The starting design is a nanobody that rests all three CDR loops against a largely helical face of nitrite reductase MB from Orbiculariae. Every structure and binding effect here is computed rather than measured, reflecting how a prediction model judges the interface.

Target sequence: MGCTFAKTSKSGSAQDLNHAGEAPGAPPAQDPRIPLTVRQKFSISKSWKAIARAMDQTGVAMFVKLFEENKELLALFEKFKHLESREAQEESEELKEHAVSVMNSLDEAINSLENVDQCIDYLHSVGKRHRKINGFKSEYFWKMEDPFLAAVKETLEDRYTENMESIYKTTIHFIIQTVIDGFEGTQQKNSA

Starting nanobody: QGQLVESGGGLVQPGGSLRLSCADAGDLFRLYAMAWYRQAPGKERELVARISVTDKTDYADFVKGRFTISRDNAKSTLYLQMNSLKPEDTAMYYCAREEYPSYLGDDILYWGQGTRVTVSA

Numbering is sequential along each chain, not by antibody convention, and residues are the binder's unless assigned to the target.

In CDR1, Arg30 forms salt bridges with target Asp107 and Glu108, while Leu28 and Leu31 lie against target Tyr122. CDR2 covers target Glu93, Glu97 and Val100. In CDR3, Tyr103 and Leu104 meet a patch including target Phe77, Phe80, His98 and Ile133. Each variant is built on the baseline, the best design so far, and its edits carry forward only if it ranks higher.

## Variant 1: all three loops

Arg30Tyr + Lys56Ile + Glu98Arg + Tyr103Leu gives a large predicted loss. No reliable pose emerges, but tyrosine cannot keep Arg30's salt bridges, nor leucine Tyr103's hydrogen bond to target Glu97. Either could contribute.

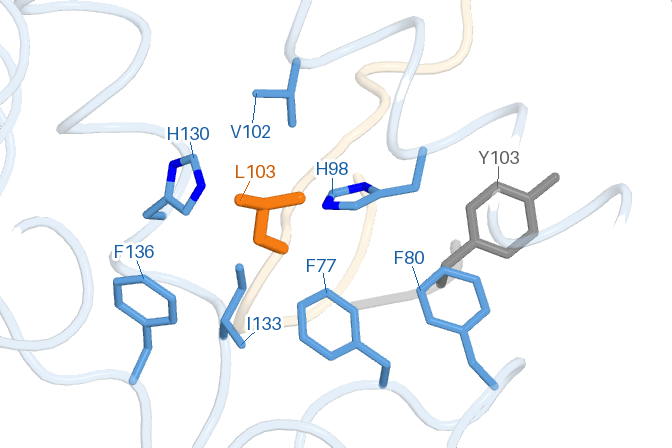
Tyr103Leu on the baseline pose, with the old side chain gray, the new one orange, and target residues including Phe77, Phe80 and His98 blue. The close-ups each come from a single predicted structure, whose polar contacts are dashed; some don't hold up in repeat predictions, and the text doesn't count them.

## Variant 2: positions 103 and 104

Tyr103Trp + Leu104Ala ranks far lower, and its placement is uncertain. Alanine probably gives up much of leucine's packing against target Phe77, His98 and Ile133, while tryptophan needs extra room.

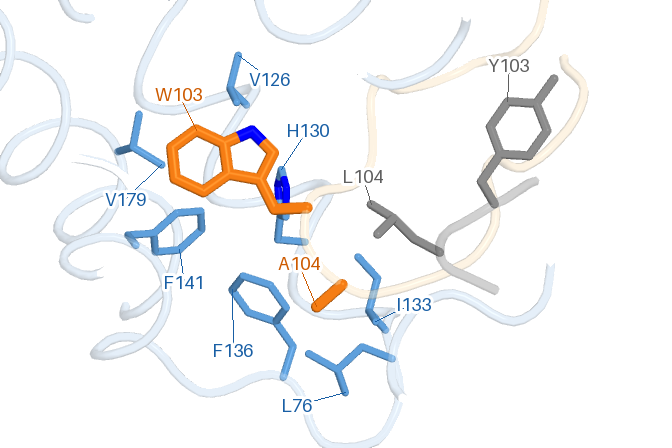
Tyr103Trp + Leu104Ala on the baseline pose, near target His130, Ile133 and Phe136.

## Variant 3: positions 30 and 101

Arg30Gly + Pro101Tyr is predicted to diminish binding sharply. Glycine removes the charge facing target Asp107 and Glu108, and tyrosine replaces a rigid proline that only grazes target His98. The new contacts are unresolved.

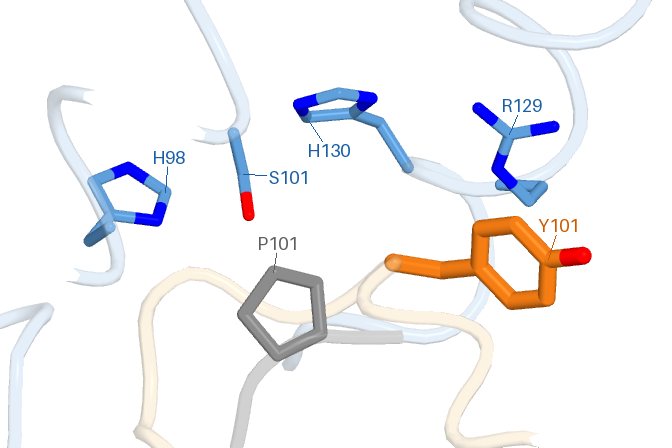
Pro101Tyr on the baseline pose, near target His98, Ser101 and Arg129.

## Variant 4: CDR1 and CDR3

Leu31Met + Tyr100Asp + Ser102Glu + Leu104Tyr ranks worse. Two packing leucines change shape and two lightly touching residues turn acidic, but without a dependable pose the cause stays open.

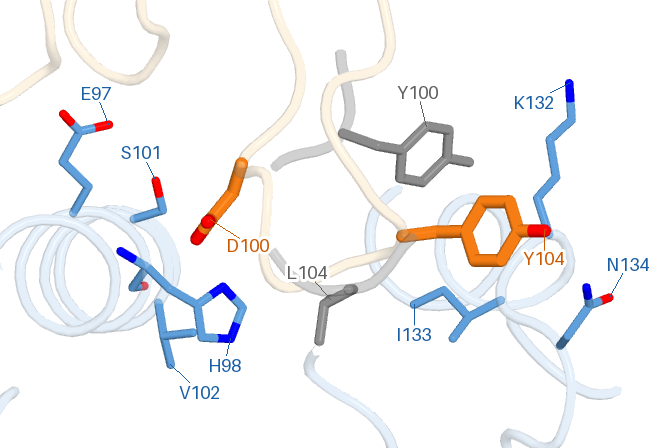
Leu104Tyr + Tyr100Asp on the baseline pose, near target His98, Lys132 and Ile133.

## Variant 5: neighbours in CDR2

With Asp55Gly + Lys56Phe, predicted binding is greatly reduced and the pose is uncertain. Asp55 has no lasting contact, but Lys56 lies against target Glu93, an acid that plausibly suits lysine better than phenylalanine.

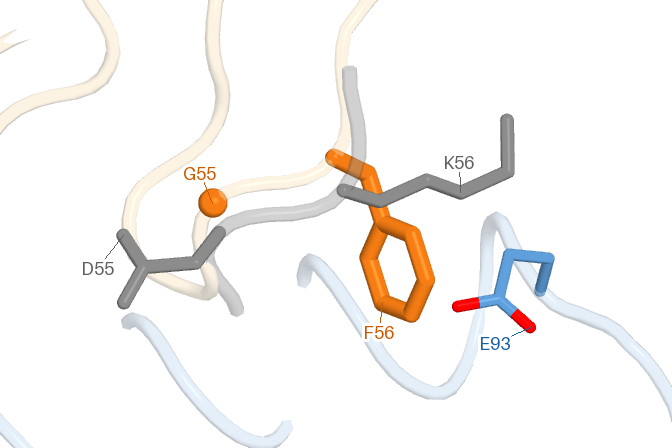
Lys56Phe + Asp55Gly beside target Glu93.

## Variant 6: two arginines

Ser52Arg + Lys56Arg brings a predicted loss. The original residues touch target Glu97 and Glu93, so the charges look complementary, yet no clear pose results. Arginine may be too bulky at position 52.

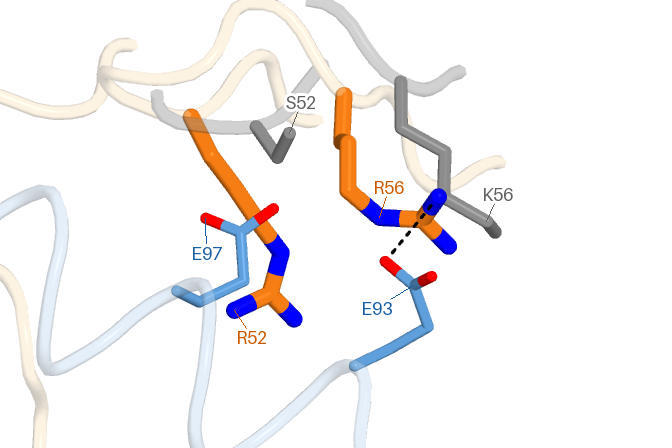
Lys56Arg + Ser52Arg beside target Glu93 and Glu97.

## Variant 7: across the loops

Asp27Gln + Ala33Gln + Ser52Gly + Tyr100Phe ranks higher and becomes the baseline. Phe100 packs against target Arg129 and His130, which tyrosine only brushes. Gln33 and Gly52 sit lightly by target Glu97, which trades its salt bridge with Arg50 for backbone hydrogen bonds from Val53 and Thr54. Glycine may make room for that approach, though no edit is isolated.

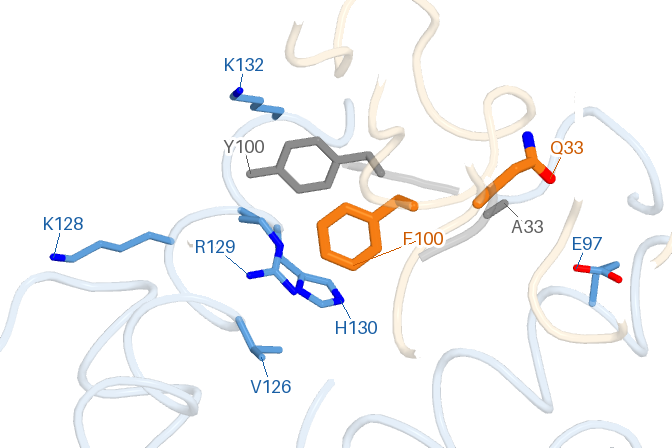
Tyr100Phe + Ala33Gln with target Glu97, Arg129 and His130.

## Variant 8: four contact residues

Leu31Ile + Val53Glu + Lys56Thr + Phe100Ser ranks far worse, with no trustworthy pose. Glu53 would put a negative charge beside target Glu97, and Ser100 lacks the ring that covers target Arg129 and His130. Both are plausible costs.

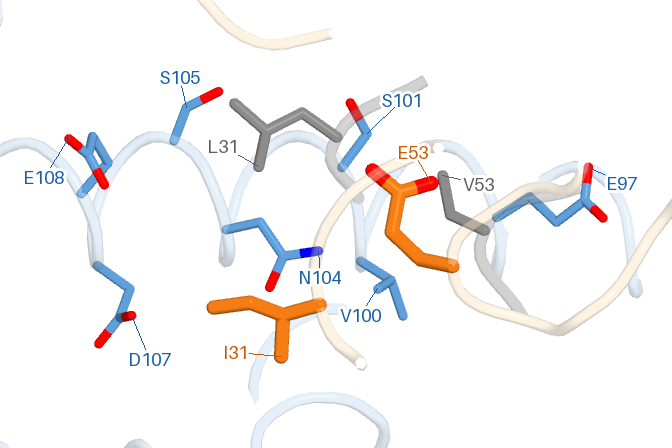
Val53Glu + Leu31Ile with target Glu97, Val100 and Asn104.

## Variant 9: exchanging acids

Glu98Asp + Asp107Glu yields a predicted gain, and both edits are kept. Neither position holds a steady contact before or after, so the effect may come through loop shape: Tyr103 regains packing with target Glu97 while leaving target Phe77, and Leu104 reaches target Leu76.

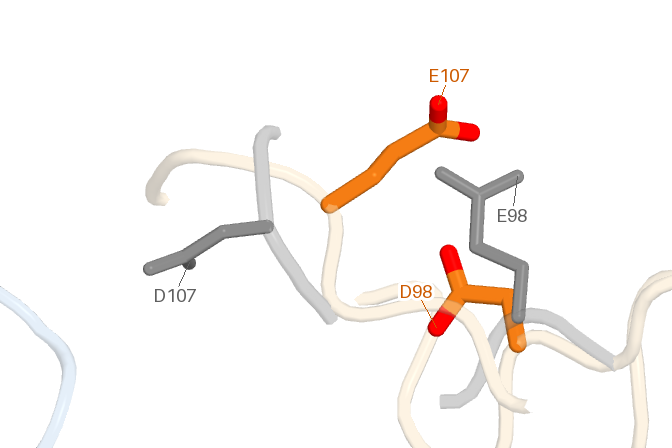
Asp107Glu + Glu98Asp, with the old binder laid onto the new pose and no target residue close enough to draw.

## Variant 10: polar replacements

Arg30Tyr + Ser102Asp + Leu104Gln + Tyr110Ser produces a large predicted loss. Asp102 gains a salt bridge to target Lys79. However, Tyr30 offers target Glu108 a hydrogen bond in place of a charge pair, and Gln104 gives up leucine's hydrophobic packing. Those costs probably outweigh the new bridge.

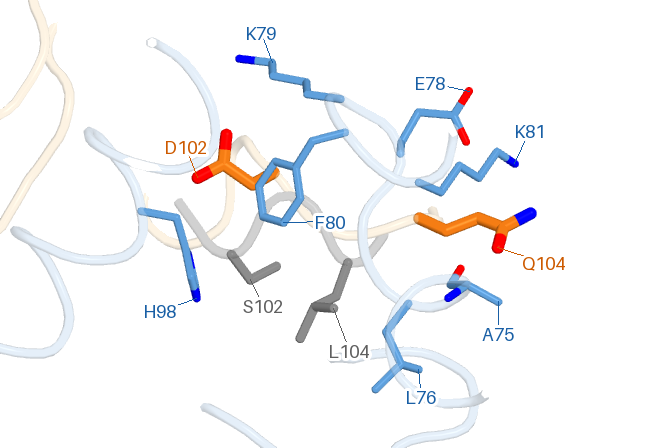
Leu104Gln + Ser102Asp in the new pose, near target Leu76, Lys79 and His98.

## Variant 11: CDR2 and CDR3

Thr54Gly + Glu99Trp + Pro101Gln + Leu104Ala ranks much lower and cannot be placed reliably. Likely costs include Thr54's side-chain hydrogen bond to target Glu97, Glu99's salt bridge to target Arg129, and Leu104's packing.

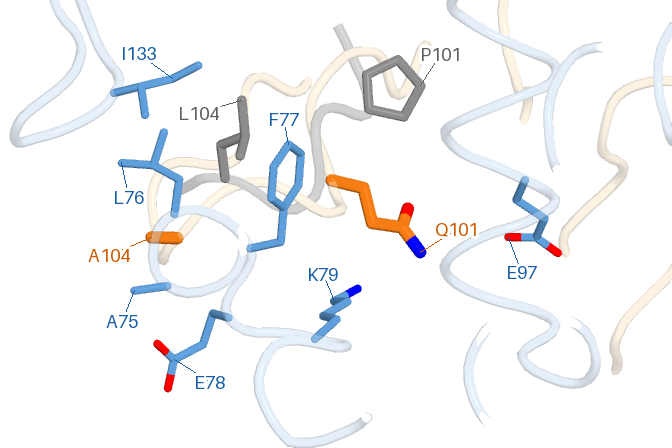
Leu104Ala + Pro101Gln with target Leu76, Phe77 and Glu97.

## Variant 12: two charged positions

Predicted binding is strongly reduced by Arg30Leu + Glu99Arg. The geometry is uncertain, but leucine cannot pair with target Asp107 and Glu108, and Arg99 would probably repel target Arg129, which glutamate attracts.

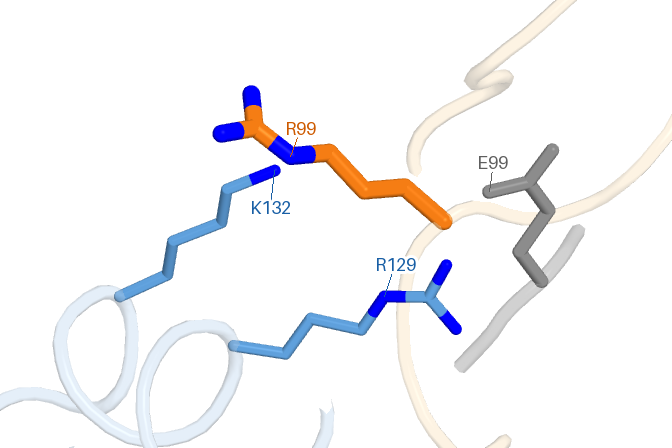
Glu99Arg on the baseline pose, near target Arg129 and Lys132.

## Variant 13: revisiting 103 and 104

Tyr103Trp + Leu104Ala ranks far worse on this baseline too. The pose shifts: position 103 leaves target Lys79, Phe80, Glu97 and His98 for target Phe141 and Met144, while Ala104 touches target Phe77 and Phe136. Leu28, Leu31 and Lys56 lose contacts, suggesting that the other loops pay for this fit.

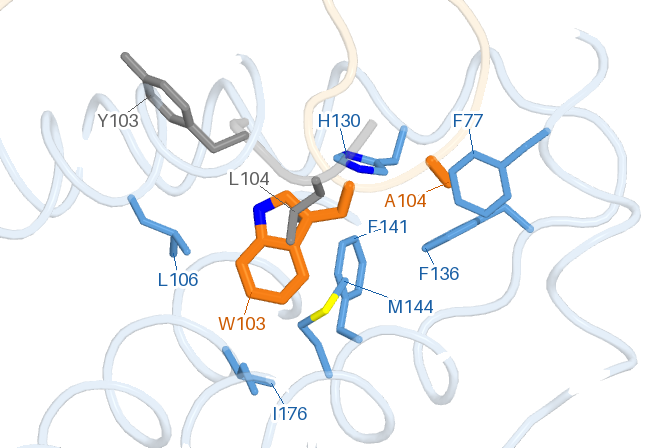
Tyr103Trp + Leu104Ala in the new pose, near target Phe77, Phe141 and Met144.

## Variant 14: moving the ring

Tyr103Met + Leu104Phe is predicted to diminish binding greatly. In a shifted pose, Met103 reaches target Phe141 and Met144, and Phe104 sinks among target leucines and aromatics. Meanwhile Thr54 loses its backbone bond and packing with target Glu97, so deeper burial may come at CDR2's expense.

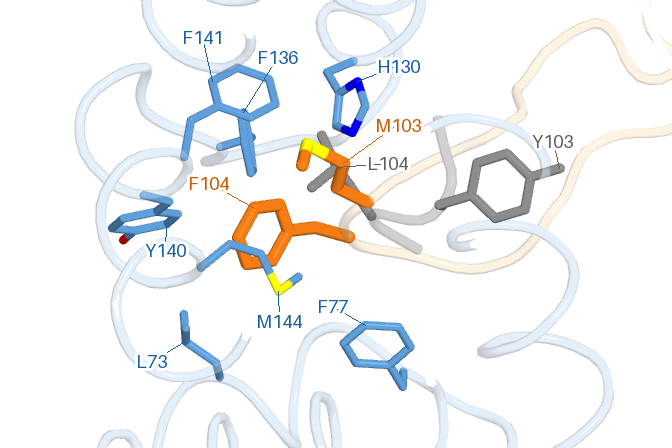
Leu104Phe + Tyr103Met in the new pose, near target Leu73, Phe136 and Phe141.

## Variant 15: position 104 alone

Leu104Phe ranks lower. The ring keeps leucine's contacts with target Leu76, Phe77 and Ile133 and adds target His98, but Glu99 loses its salt bridge to target Arg129. The extra bulk may disturb the rest of CDR3.

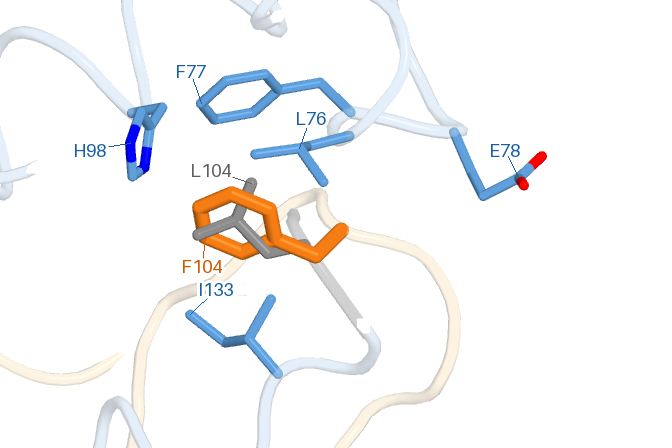
Leu104Phe with target Leu76, Phe77, His98 and Ile133.

## Variant 16: position 102 alone

Ser102Gly is predicted to boost binding and joins the baseline. Serine's backbone hydrogen bond to target His98 gives way to glancing contacts around target Lys79, and the pose shifts. CDR1 sheds some packing, but Gln27 and Leu28 engage target Ser125, and Arg30's backbone bonds to target Asn104. Glycine's flexibility plausibly permits this reseating.

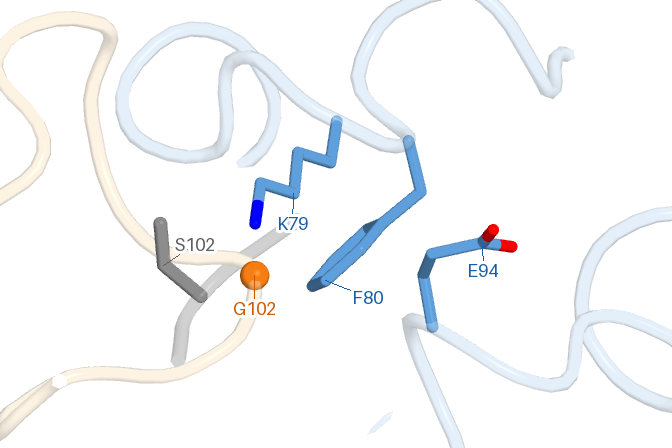
Ser102Gly in the new pose, near target Lys79, Phe80 and Glu94.

## Variant 17: position 101 alone

Pro101Lys causes a large predicted loss. Proline's backbone hydrogen-bonds to target His98, whereas lysine finds no lasting partner, and CDR1 swaps its new contacts for earlier ones. The proline ring probably holds the loop in shape.

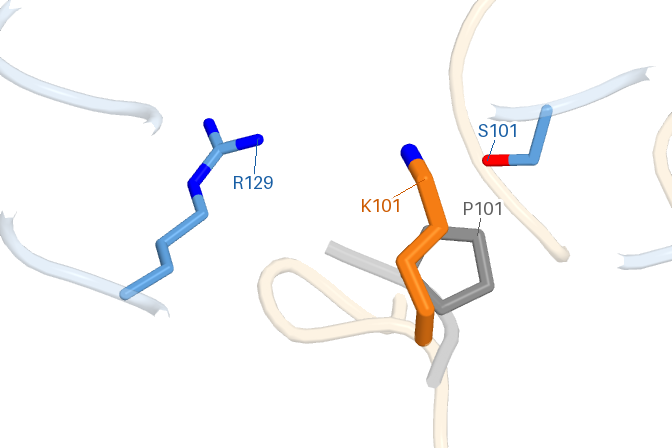
Pro101Lys in the new pose, near target Ser101 and Arg129.

## Variant 18: smaller side chains

Leu104Ala + Ile108Val ranks far lower. Val108 still meets target Lys132, but position 104 moves from target Ile133 to target Glu78, and CDR1 loses its hold on target Ser125. Shortening the leucine is the likelier cause, though it is not tested alone.

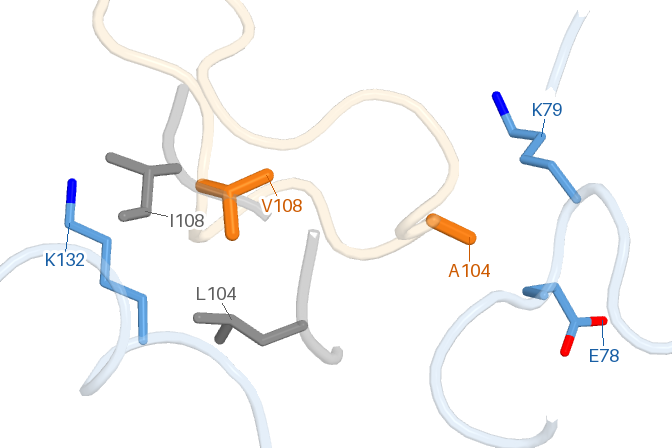
Leu104Ala + Ile108Val in the new pose, near target Glu78, Lys79 and Lys132.

## What the predictions favor

The best design is variant 16, which ranks far better than the start and has a confidently modelled interface. It carries Asp27Gln + Ala33Gln + Ser52Gly + Glu98Asp + Tyr100Phe + Ser102Gly + Asp107Glu.

Final nanobody: QGQLVESGGGLVQPGGSLRLSCADAGQLFRLYQMAWYRQAPGKERELVARIGVTDKTDYADFVKGRFTISRDNAKSTLYLQMNSLKPEDTAMYYCARDEFPGYLGDEILYWGQGTRVTVSA

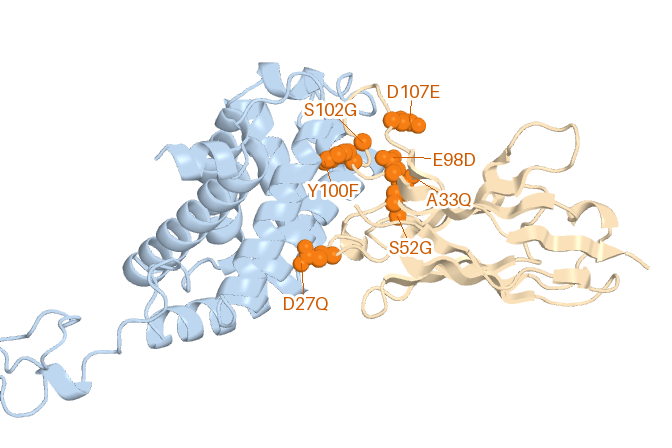
The final complex, with the target pale blue, the binder pale orange, and side chains that differ from the start as orange spheres.

The predictions favor a binder that seats all three loops together. In CDR1, that means a positive Arg30 facing target Asp107 and Glu108, flanked by leucines at 28 and 31. In CDR2, it means compact, uncharged residues at 52 to 54, with Val53 and Thr54 offering backbone hydrogen bonds to target Glu97.

In CDR3, acids at 98 and 99 pair with target Lys79 and Lys132 in the final model, and Phe100 covers target Arg129 and His130. Rigid Pro101 and flexible Gly102 lead into an aromatic Tyr103, set among target Phe77, His98, Ile133 and Phe136, and an aliphatic Leu104 against target Ile133.

Only the preferences at 101, 102 and 104 rest on single edits; the others are inferred from grouped edits and contacts. With that caution, the predictions argue against removing Arg30's charge, reversing Glu99's, putting bulk or an acid beside target Glu97, and replacing Pro101, Tyr103 or Leu104, even when the replacement makes more hydrophobic contact.